Designing a minibinder for a LuxR-type helix-turn-helix protein

How can a small helical protein grip a surface where alanines and glycines offer little side chain to hold, while tyrosines and charged residues stand nearby? A binder must fit this uneven surface and compensate for the water it displaces from polar groups. The target here is an HTH luxR-type domain-containing protein from Eggerthellaceae, possibly just one domain of it.

Target sequence: MCGGGFARNAVDEAAAAYGLTPRERDVLALLLQGRDGMAIHRLLGISYNTVKTHLKHIYGKCGVASRQQLVSLVHGDSGLLSA

Starting minibinder, 94 residues: EEEEEEEVNLDDPATGLRAFRNLLRNLVRIYRRIRRGPVSRTLLRIIMRAIRRSGEIGAKYGGNREFRRDIRRRRRIVRLIRRVLARKAREQRQ

Computed backbone of the complex, before any changes:
């Protein structure tokens, strides 16, 4: 299936490129929407400790140390974060 | 008073090695994907940043014997990825 998945899913392209699991992809998508770990915990119905574990794995897989670095890696330096 | 849940300490060698090996595994996966399919502008940015980031970690630990084999493998796979990207750029212009 070309086109549709490609057009919607920078998150899916990042997840495929960095080998993220489906749950890690879900966490990444919420992070890129601006959700914090507490919101992610509630929205996904998983413990806060599990969210923290997913974040550590995502950061390690992507070679970044922070949420800001992760956002820049996936979205690029658009200037929205430079205010 | 104990949680720094939003950061990963890449100055820790064990954490750095795990991240480097994950990035190396990802570079191999990228290589196999781009040989068979198209490379979008989004995917290209992700690839170039993955290459850059793996180089930064490799350079940070260049004197560390535990990283030596993985650094050599990273150099080889990056060269292969760059060759594929160059070929695809020529194909897209035609």
């Amino acid at each position: 299936m070309c086109g549709g998945g490609f057009a919607r899913n920078a998150v899916d392209e990042a997840a495929a490129a960095y080998g993220l699991t489906p749950r890690e992809r879900d966490v990444l998508a919420l992070l890129l929407q601006g959700r914090d770990g507490m919101a992610i915990h509630r929205l996904l119905g998983i413990s806060y400790n599990t969210v923290k574990t997913h974040l550590k794995h995502i950061y390690g897989k992507c070679g970044v140390a922070s949420r800001q670095q992760l956002v820049s890696l996936v979205h690029g330096d658009s200037g929205l974060l430079s205010a | 008073e104990e949680e720094e849940e939003e950061e990963v300490n890449l100055d820790d060698p064990a954490t750095g090695l795990r991240a480097f090996r994950n990035l190396l595994r990802n570079l191999v996966r990228i290589y196999r994907r781009i040989r068979r399919g198209p490379v979008s502008r989004t995917l290209l940015r992700i690839i170039m940043r993955a290459i850059r980031r793996s180089g930064e970690i490799g350079a940070k630990y260049g004197g560390n014997r535990e990283f030596r084999r993985d650094i050599r493998r990273r150099r080889r796979i990056v060269r292969l990825i760059r060759r594929v990207l160059a070929r695809k750029a020529r194909e897209q212009r035609q």

All structures and binding changes here come from computation, and none has been observed in an experiment. Each candidate is compared with the parent sequence, meaning the best design so far. Swaps are always in the binder, and target residues are identified as such.

1. Binder A50, in helix 3, rests against target Y18. What does A50N do? Result: Predicted binding is about the same, and the parent sequence stays. Asparagine keeps the packing and adds a hydrogen bond to target Y18, while binder L23 loses touch with that ring. The new bond may only repay the cost of taking an amide out of water.

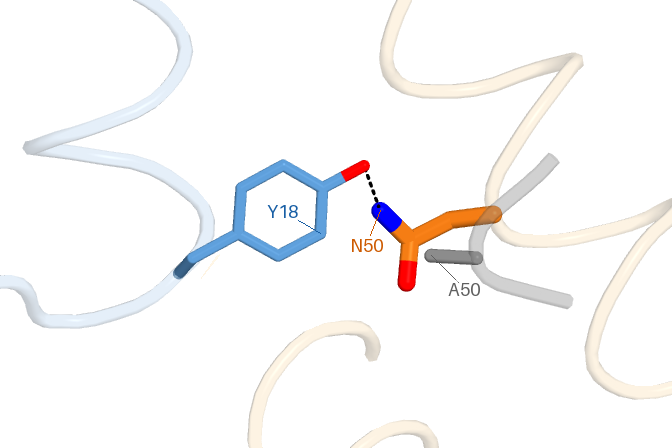
A50N beside target Y18, with the old side chain gray, the new one orange and target residues blue. These views use one predicted model apiece and draw its polar contacts as dashes; only those that persist from model to model count as bonds in the text.

2. In helix 2, binder N26 lies against target A17 and Y18 and hydrogen-bonds to the backbone of target Y18 and K61. How does N26S fare? Result: The candidate is expected to be a much stronger binder and becomes the parent sequence. Serine still touches target Y18 but bonds to the backbone of target A17. Binder N22 gains a bond to the backbone of target G60, amid other gains and losses. A shorter side chain probably lets the helix settle more comfortably.

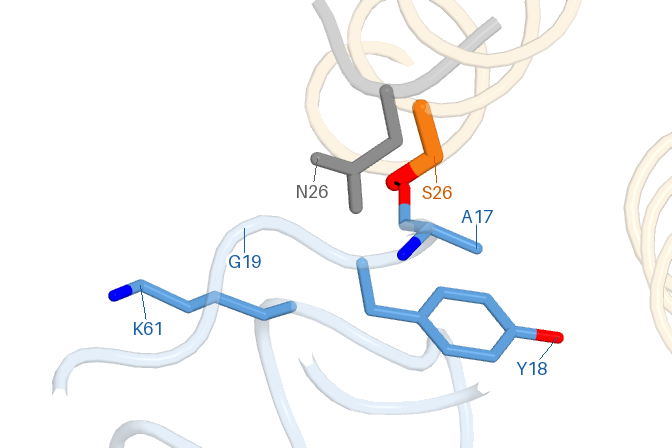
N26S with target A17, Y18, G19 and K61.

3. Binder E7, in the loop after helix 1, only grazes target Y59, A65 and S66. What follows from E7D? Result: The swap is predicted to be very harmful and is dropped. Aspartate still brushes target A65 and S66, while binder E6 loses target L55 and binder T42 loses a hydrogen bond to target N9. These modest changes do not explain so large an effect.

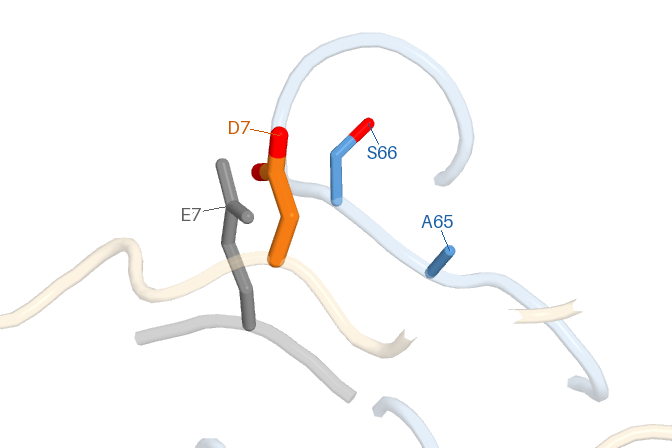
E7D near target A65 and S66.

4. Binder L43, early in helix 3, makes only glancing contact with target E13. What happens with L43Y? Result: This swap is predicted to stabilize the complex and joins the parent sequence. Tyrosine lies against both E13 and A17 of the target. Its broad ring plausibly covers surface that leucine cannot reach.

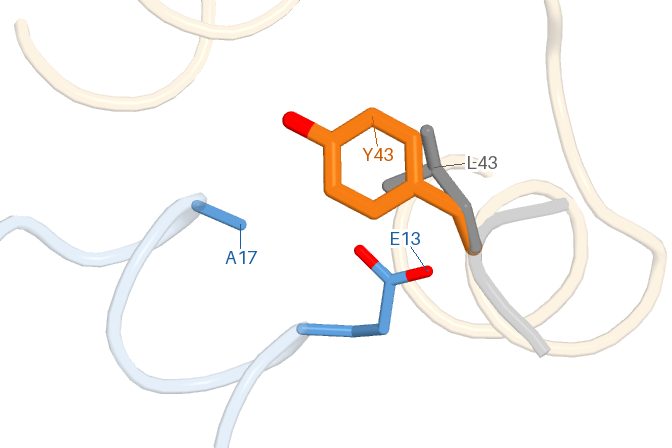
L43Y with target E13 and A17.

5. In helix 1, binder E5 just brushes target R67. Does E5D matter? Result: It is computed to be neutral and is not kept. Aspartate forms a salt bridge with target R67, but an ion pair near the surface competes with water and may yield little net gain.

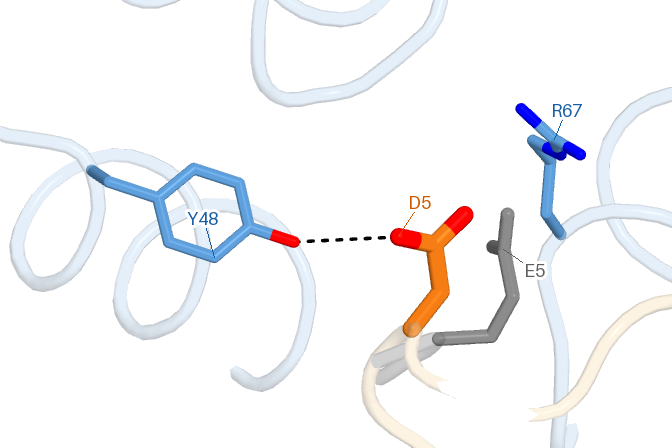
E5D with target Y48 and R67.

6. Binder L23 sits against target Y18, C62 and G63, binder I30 against target A17, and binder Y43 against target E13 and A17. What does L23Q/I30F/Y43R do? Result: The combination is computed to be highly unfavorable and is discarded. No reliable bound arrangement emerges, so there are no new contacts to read. Added polarity at 23, added bulk at 30 or loss of the ring at 43 could each contribute.

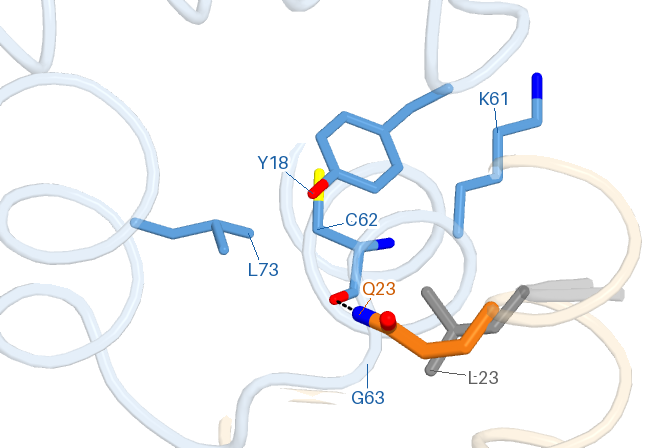
L23Q with target Y18, K61, C62, G63 and L73.

7. Binder N9, in a loop, and R74, in helix 4, have no lasting target contacts, while binder Y43 covers target E13 and A17. How does N9E/Y43L/R74Q compare? Result: A much weaker binder is expected, so the parent sequence stands. Leucine only skims target E13 and A17, and the other new residues stay clear of the target. Losing the ring is a likely cause, consistent with candidate 4, though the accompanying swaps may share responsibility.

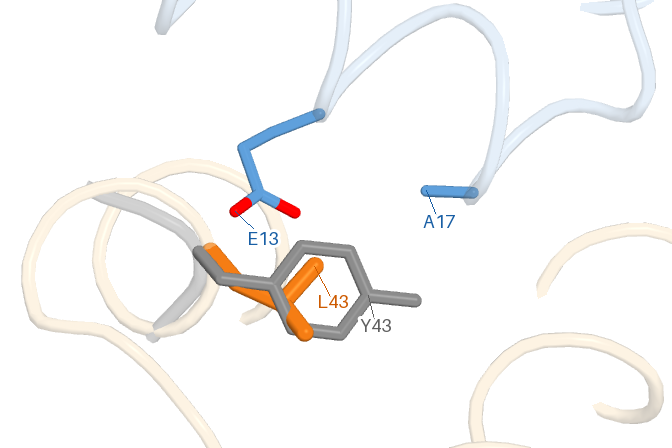
Y43L beside target E13 and A17.

8. Binder S40, in the loop before helix 3, hydrogen-bonds to target E13 in the current model. What comes of S40N? Result: The swap is predicted to be harmless but no help, and serine stays. Asparagine makes the same link, suggesting that either small hydrogen-bond donor suits this carboxylate.

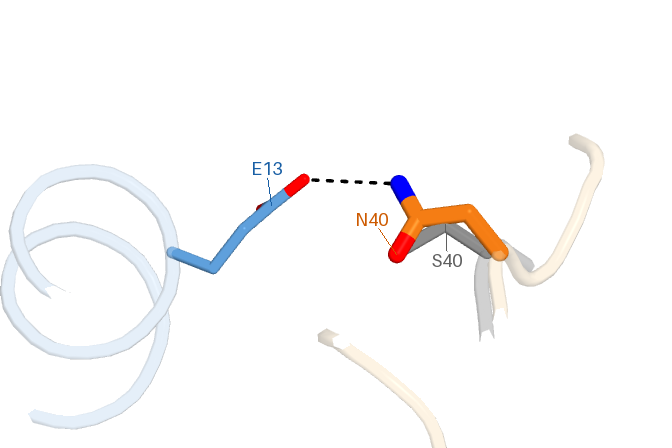
S40N next to target E13.

9. Binder E4, in helix 1, hydrogen-bonds through its backbone to target Y48. What is the effect of E4S? Result: Computed binding hardly moves, and the swap is left behind. Serine has no persistent target contact, so the original bond probably contributes little.

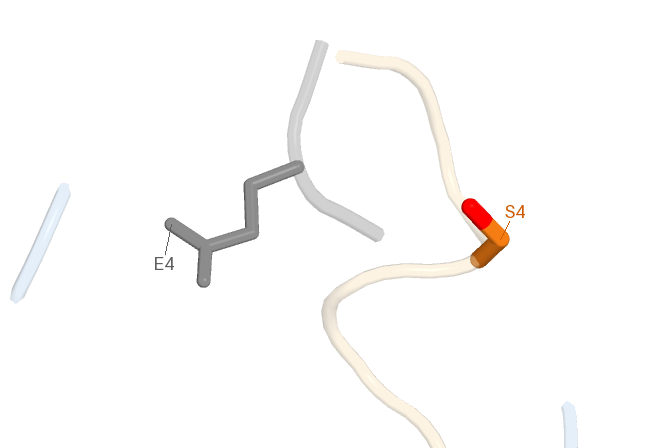
E4S, with the old binder laid onto the new pose and no target residue near enough to draw.

10. Binder E4 has its backbone bond to target Y48, and binder A50 touches target Y18. Binder R49, in helix 3, leans on target L73 and bonds to the backbone of target V74. What about E4S/R49A/A50N? Result: Together they are computed to be neutral, leaving the parent sequence unchanged. The hydrogen bonds from positions 4 and 49 disappear, but A49 and N50 retain the packing. Binder R45 and I46 pick up target G76 and Y18 respectively, which may compensate.

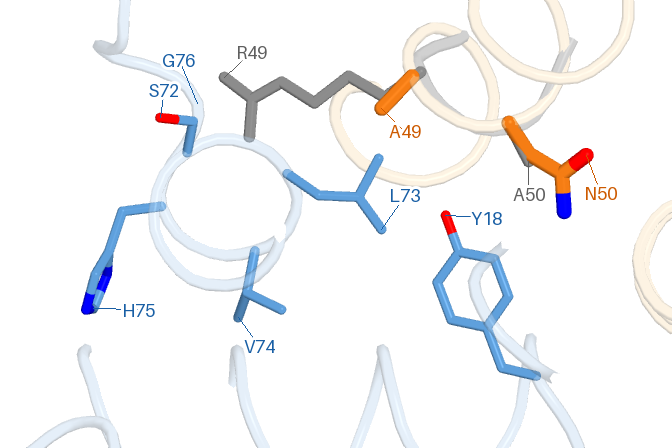
R49A/A50N with target Y18, S72, L73, V74, H75 and G76.

11. Binder E3 has no regular target contact, and binder E7 grazes target Y59, A65 and S66. Binder V8, in the same loop as E7, rests on target K56 and Y59 and forms a backbone-to-backbone hydrogen bond with target A65. How does E3R/E7D/V8L fare? Result: The set is computed to be favorable, and all three swaps enter the parent sequence. R3 stays free, D7 settles against target S66, and L8 keeps target Y59 and the backbone bond while releasing target K56. E7D alone is predicted to be very harmful, so its neighbors apparently change how the loop fits, but no single swap can take the credit.

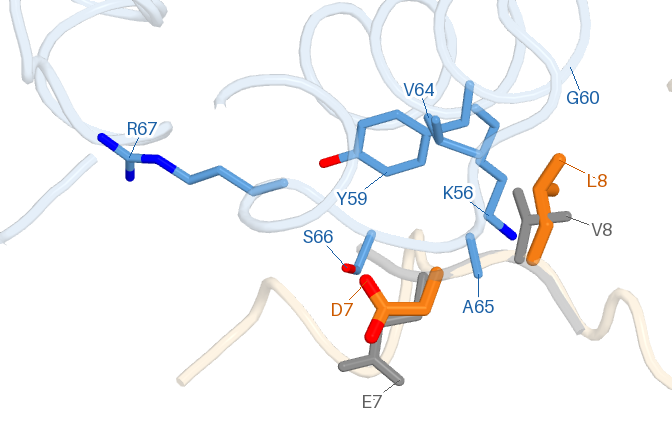
V8L/E7D with target K56, Y59, G60, V64, A65, S66 and R67.

12. Binder D7 touches target S66, binder S26 contacts target Y18 and bonds to the backbone of target A17, and binder Q92, in helix 4, has no stable target contact. What does D7E/S26N/Q92E bring? Result: It is predicted to destabilize the complex and is set aside. E7 still touches target S66, and E92 stays free. N26 bonds to the backbone of target K61 instead, while binder E6 loses target L55 and Y59 and binder L23 loses target Y18. Candidate 2 points toward the larger residue at 26, although this comparison does not isolate it.

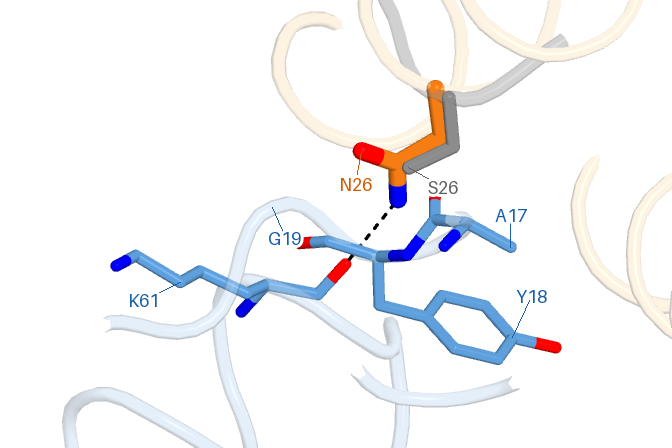
S26N with target A17, Y18, G19 and K61.

13. Binder L23, in helix 2, nestles against target Y18, C62 and G63. What happens with L23Y? Result: The candidate is expected to be a far weaker binder, and leucine stays. The model finds no dependable way to dock it. A rigid ring with a hydroxyl is probably too large and polar for this spot, and a need for a compact nonpolar side chain would also fit candidate 6.

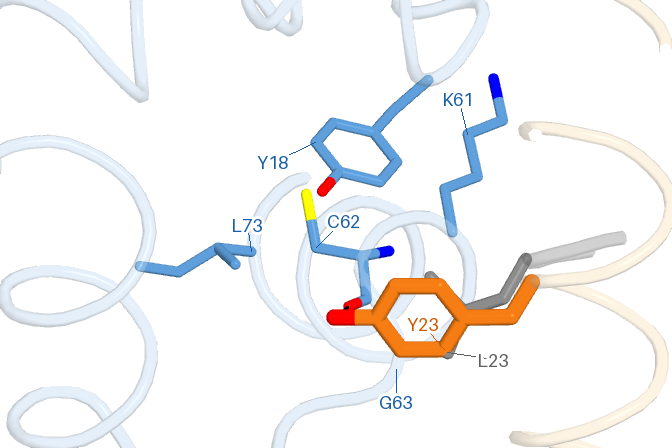
L23Y with target Y18, K61, C62, G63 and L73.

14. Binder Y43 lies across target E13 and A17. How does Y43D compare? Result: This swap is computed to be strongly unfavorable and is rejected. No trustworthy complex is obtained. Aspartate gives up the ring's surface and would put negative charge near target E13, both plausible penalties.

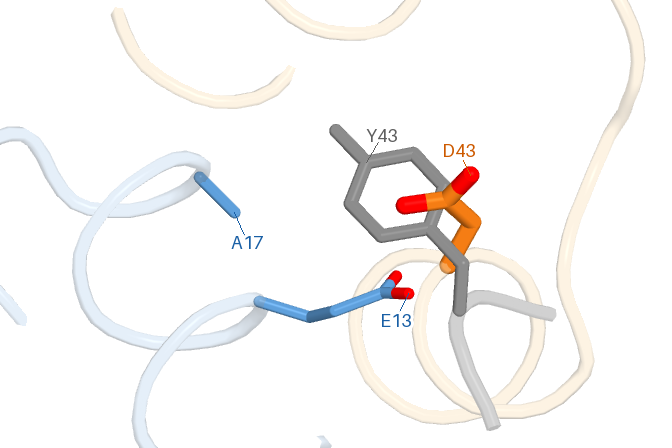
Y43D laid onto the earlier design's pose, with target E13 and A17.

15. Binder E2 makes no lasting target contact, binder A19 in helix 2 skims target G60 and G63, and binder T42 in helix 3 touches target A10. What does E2S/A19V/T42I do? Result: Predicted binding is essentially unchanged, so none is kept. S2 stays free, V19 presses on both glycines, and I42 reaches target F6, A10 and E13. Losses may offset this added packing: binder L23 leaves target C62, binder I57 leaves target G63, and binder R49 loses its bond to target V74.

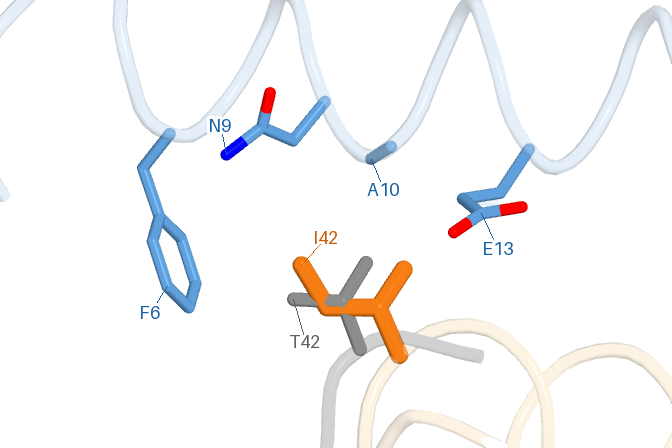
T42I with target F6, N9, A10 and E13.

16. Binder R53, in helix 3, lies against target G63 and hydrogen-bonds to its backbone. What follows from R53V? Result: The swap is predicted to be harmful, and arginine remains. Valine still touches target G63 but has no side-chain donor for the bond, which likely accounts for part of the loss. Contacts also shift elsewhere, with binder E6 slipping off target L55 and Y59.

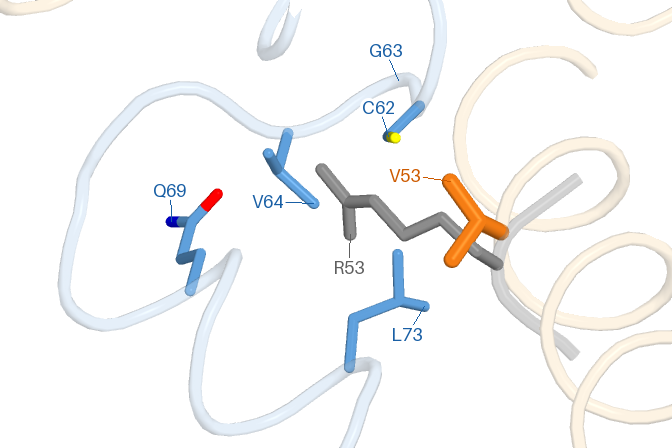
R53V with target C62, G63, V64, Q69 and L73.

17. Binder T42 rests on target A10. What does T42I do by itself? Result: It is computed to be neutral and is not adopted. Isoleucine spreads over target F6, N9, A10 and E13, while binder R49 again loses its bond to the backbone of target V74. Wider contact here seems to offer no net benefit.

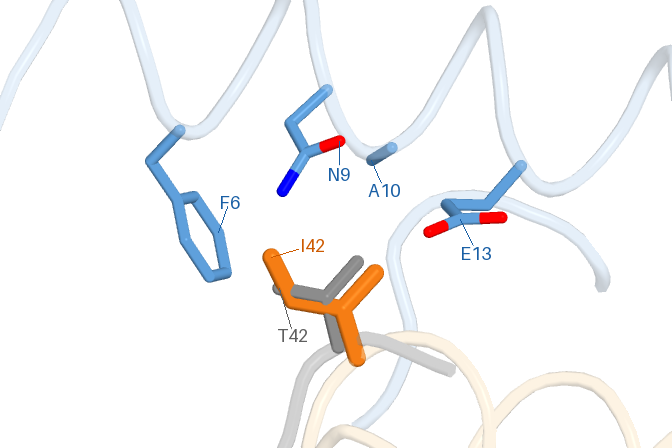
T42I among target F6, N9, A10 and E13.

18. Binder E2, near the start of helix 1, has no consistent target contact. Does E2P make a difference? Result: The swap is predicted to be harmless, without a gain, and the parent sequence stays. Proline also stays clear of the target and is probably tolerated because a helix's first turn needs no backbone hydrogen-bond donor there. Binder R49 gains contacts with target H75 and G76, to no evident effect.

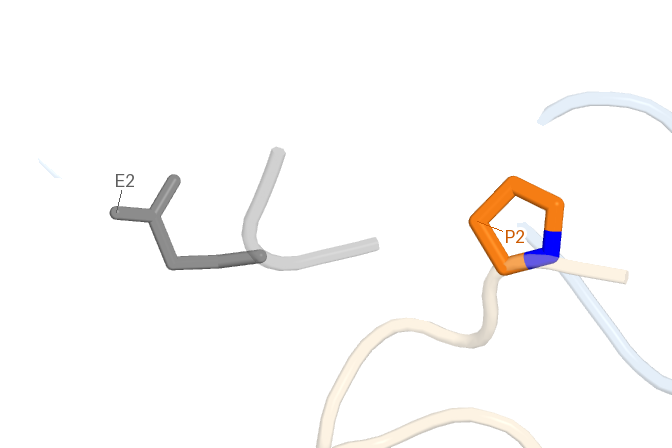
E2P, with the old binder laid onto the new pose and no target residue within drawing range.

The best design overall is candidate 11, which carries E3R/E7D/V8L/N26S/L43Y. It is expected to be a much stronger binder than the starting design, and its interface is modelled with confidence.

Final sequence: EEREEEDLNLDDPATGLRAFRNLLRSLVRIYRRIRRGPVSRTYLRIIMRAIRRSGEIGAKYGGNREFRRDIRRRRRIVRLIRRVLARKAREQRQ

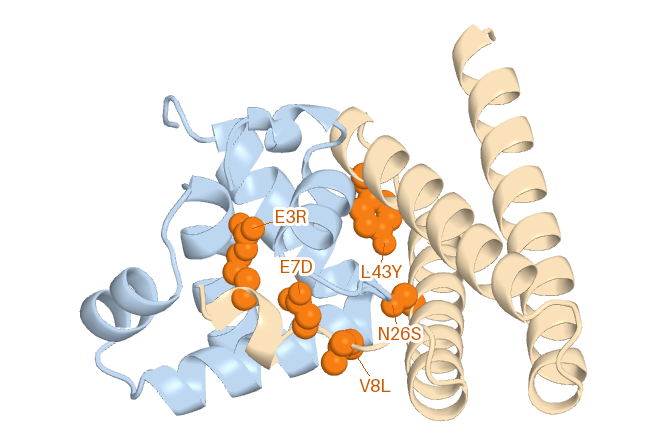
The whole final complex, with the target pale blue, the binder pale orange and side chains that differ from the start as orange spheres.

What does this target want from a binder? The predictions favor a close fit around target A17, Y18 and G63: a small polar serine at binder position 26, a compact nonpolar leucine at 23, and arginine at 53 to reach exposed backbone. At binder position 43 they favor tyrosine across target E13 and A17. In the final model, binder R33 and S40 also engage that glutamate through a salt bridge and a hydrogen bond.

Along the binder's first loop, the predictions favor D7 and L8 in company with R3, with L8 against target Y59 and its backbone bonded to target A65. That preference holds for the set, since aspartate at 7 alone is computed to be very unfavorable.

The predictions argue against tyrosine at binder position 23, asparagine at 26, aspartate or leucine at 43, and valine at 53. Binder positions 2, 4, 5, 40, 42 and 50 tolerate the swaps tried, but added bonds or packing there bring no predicted gain.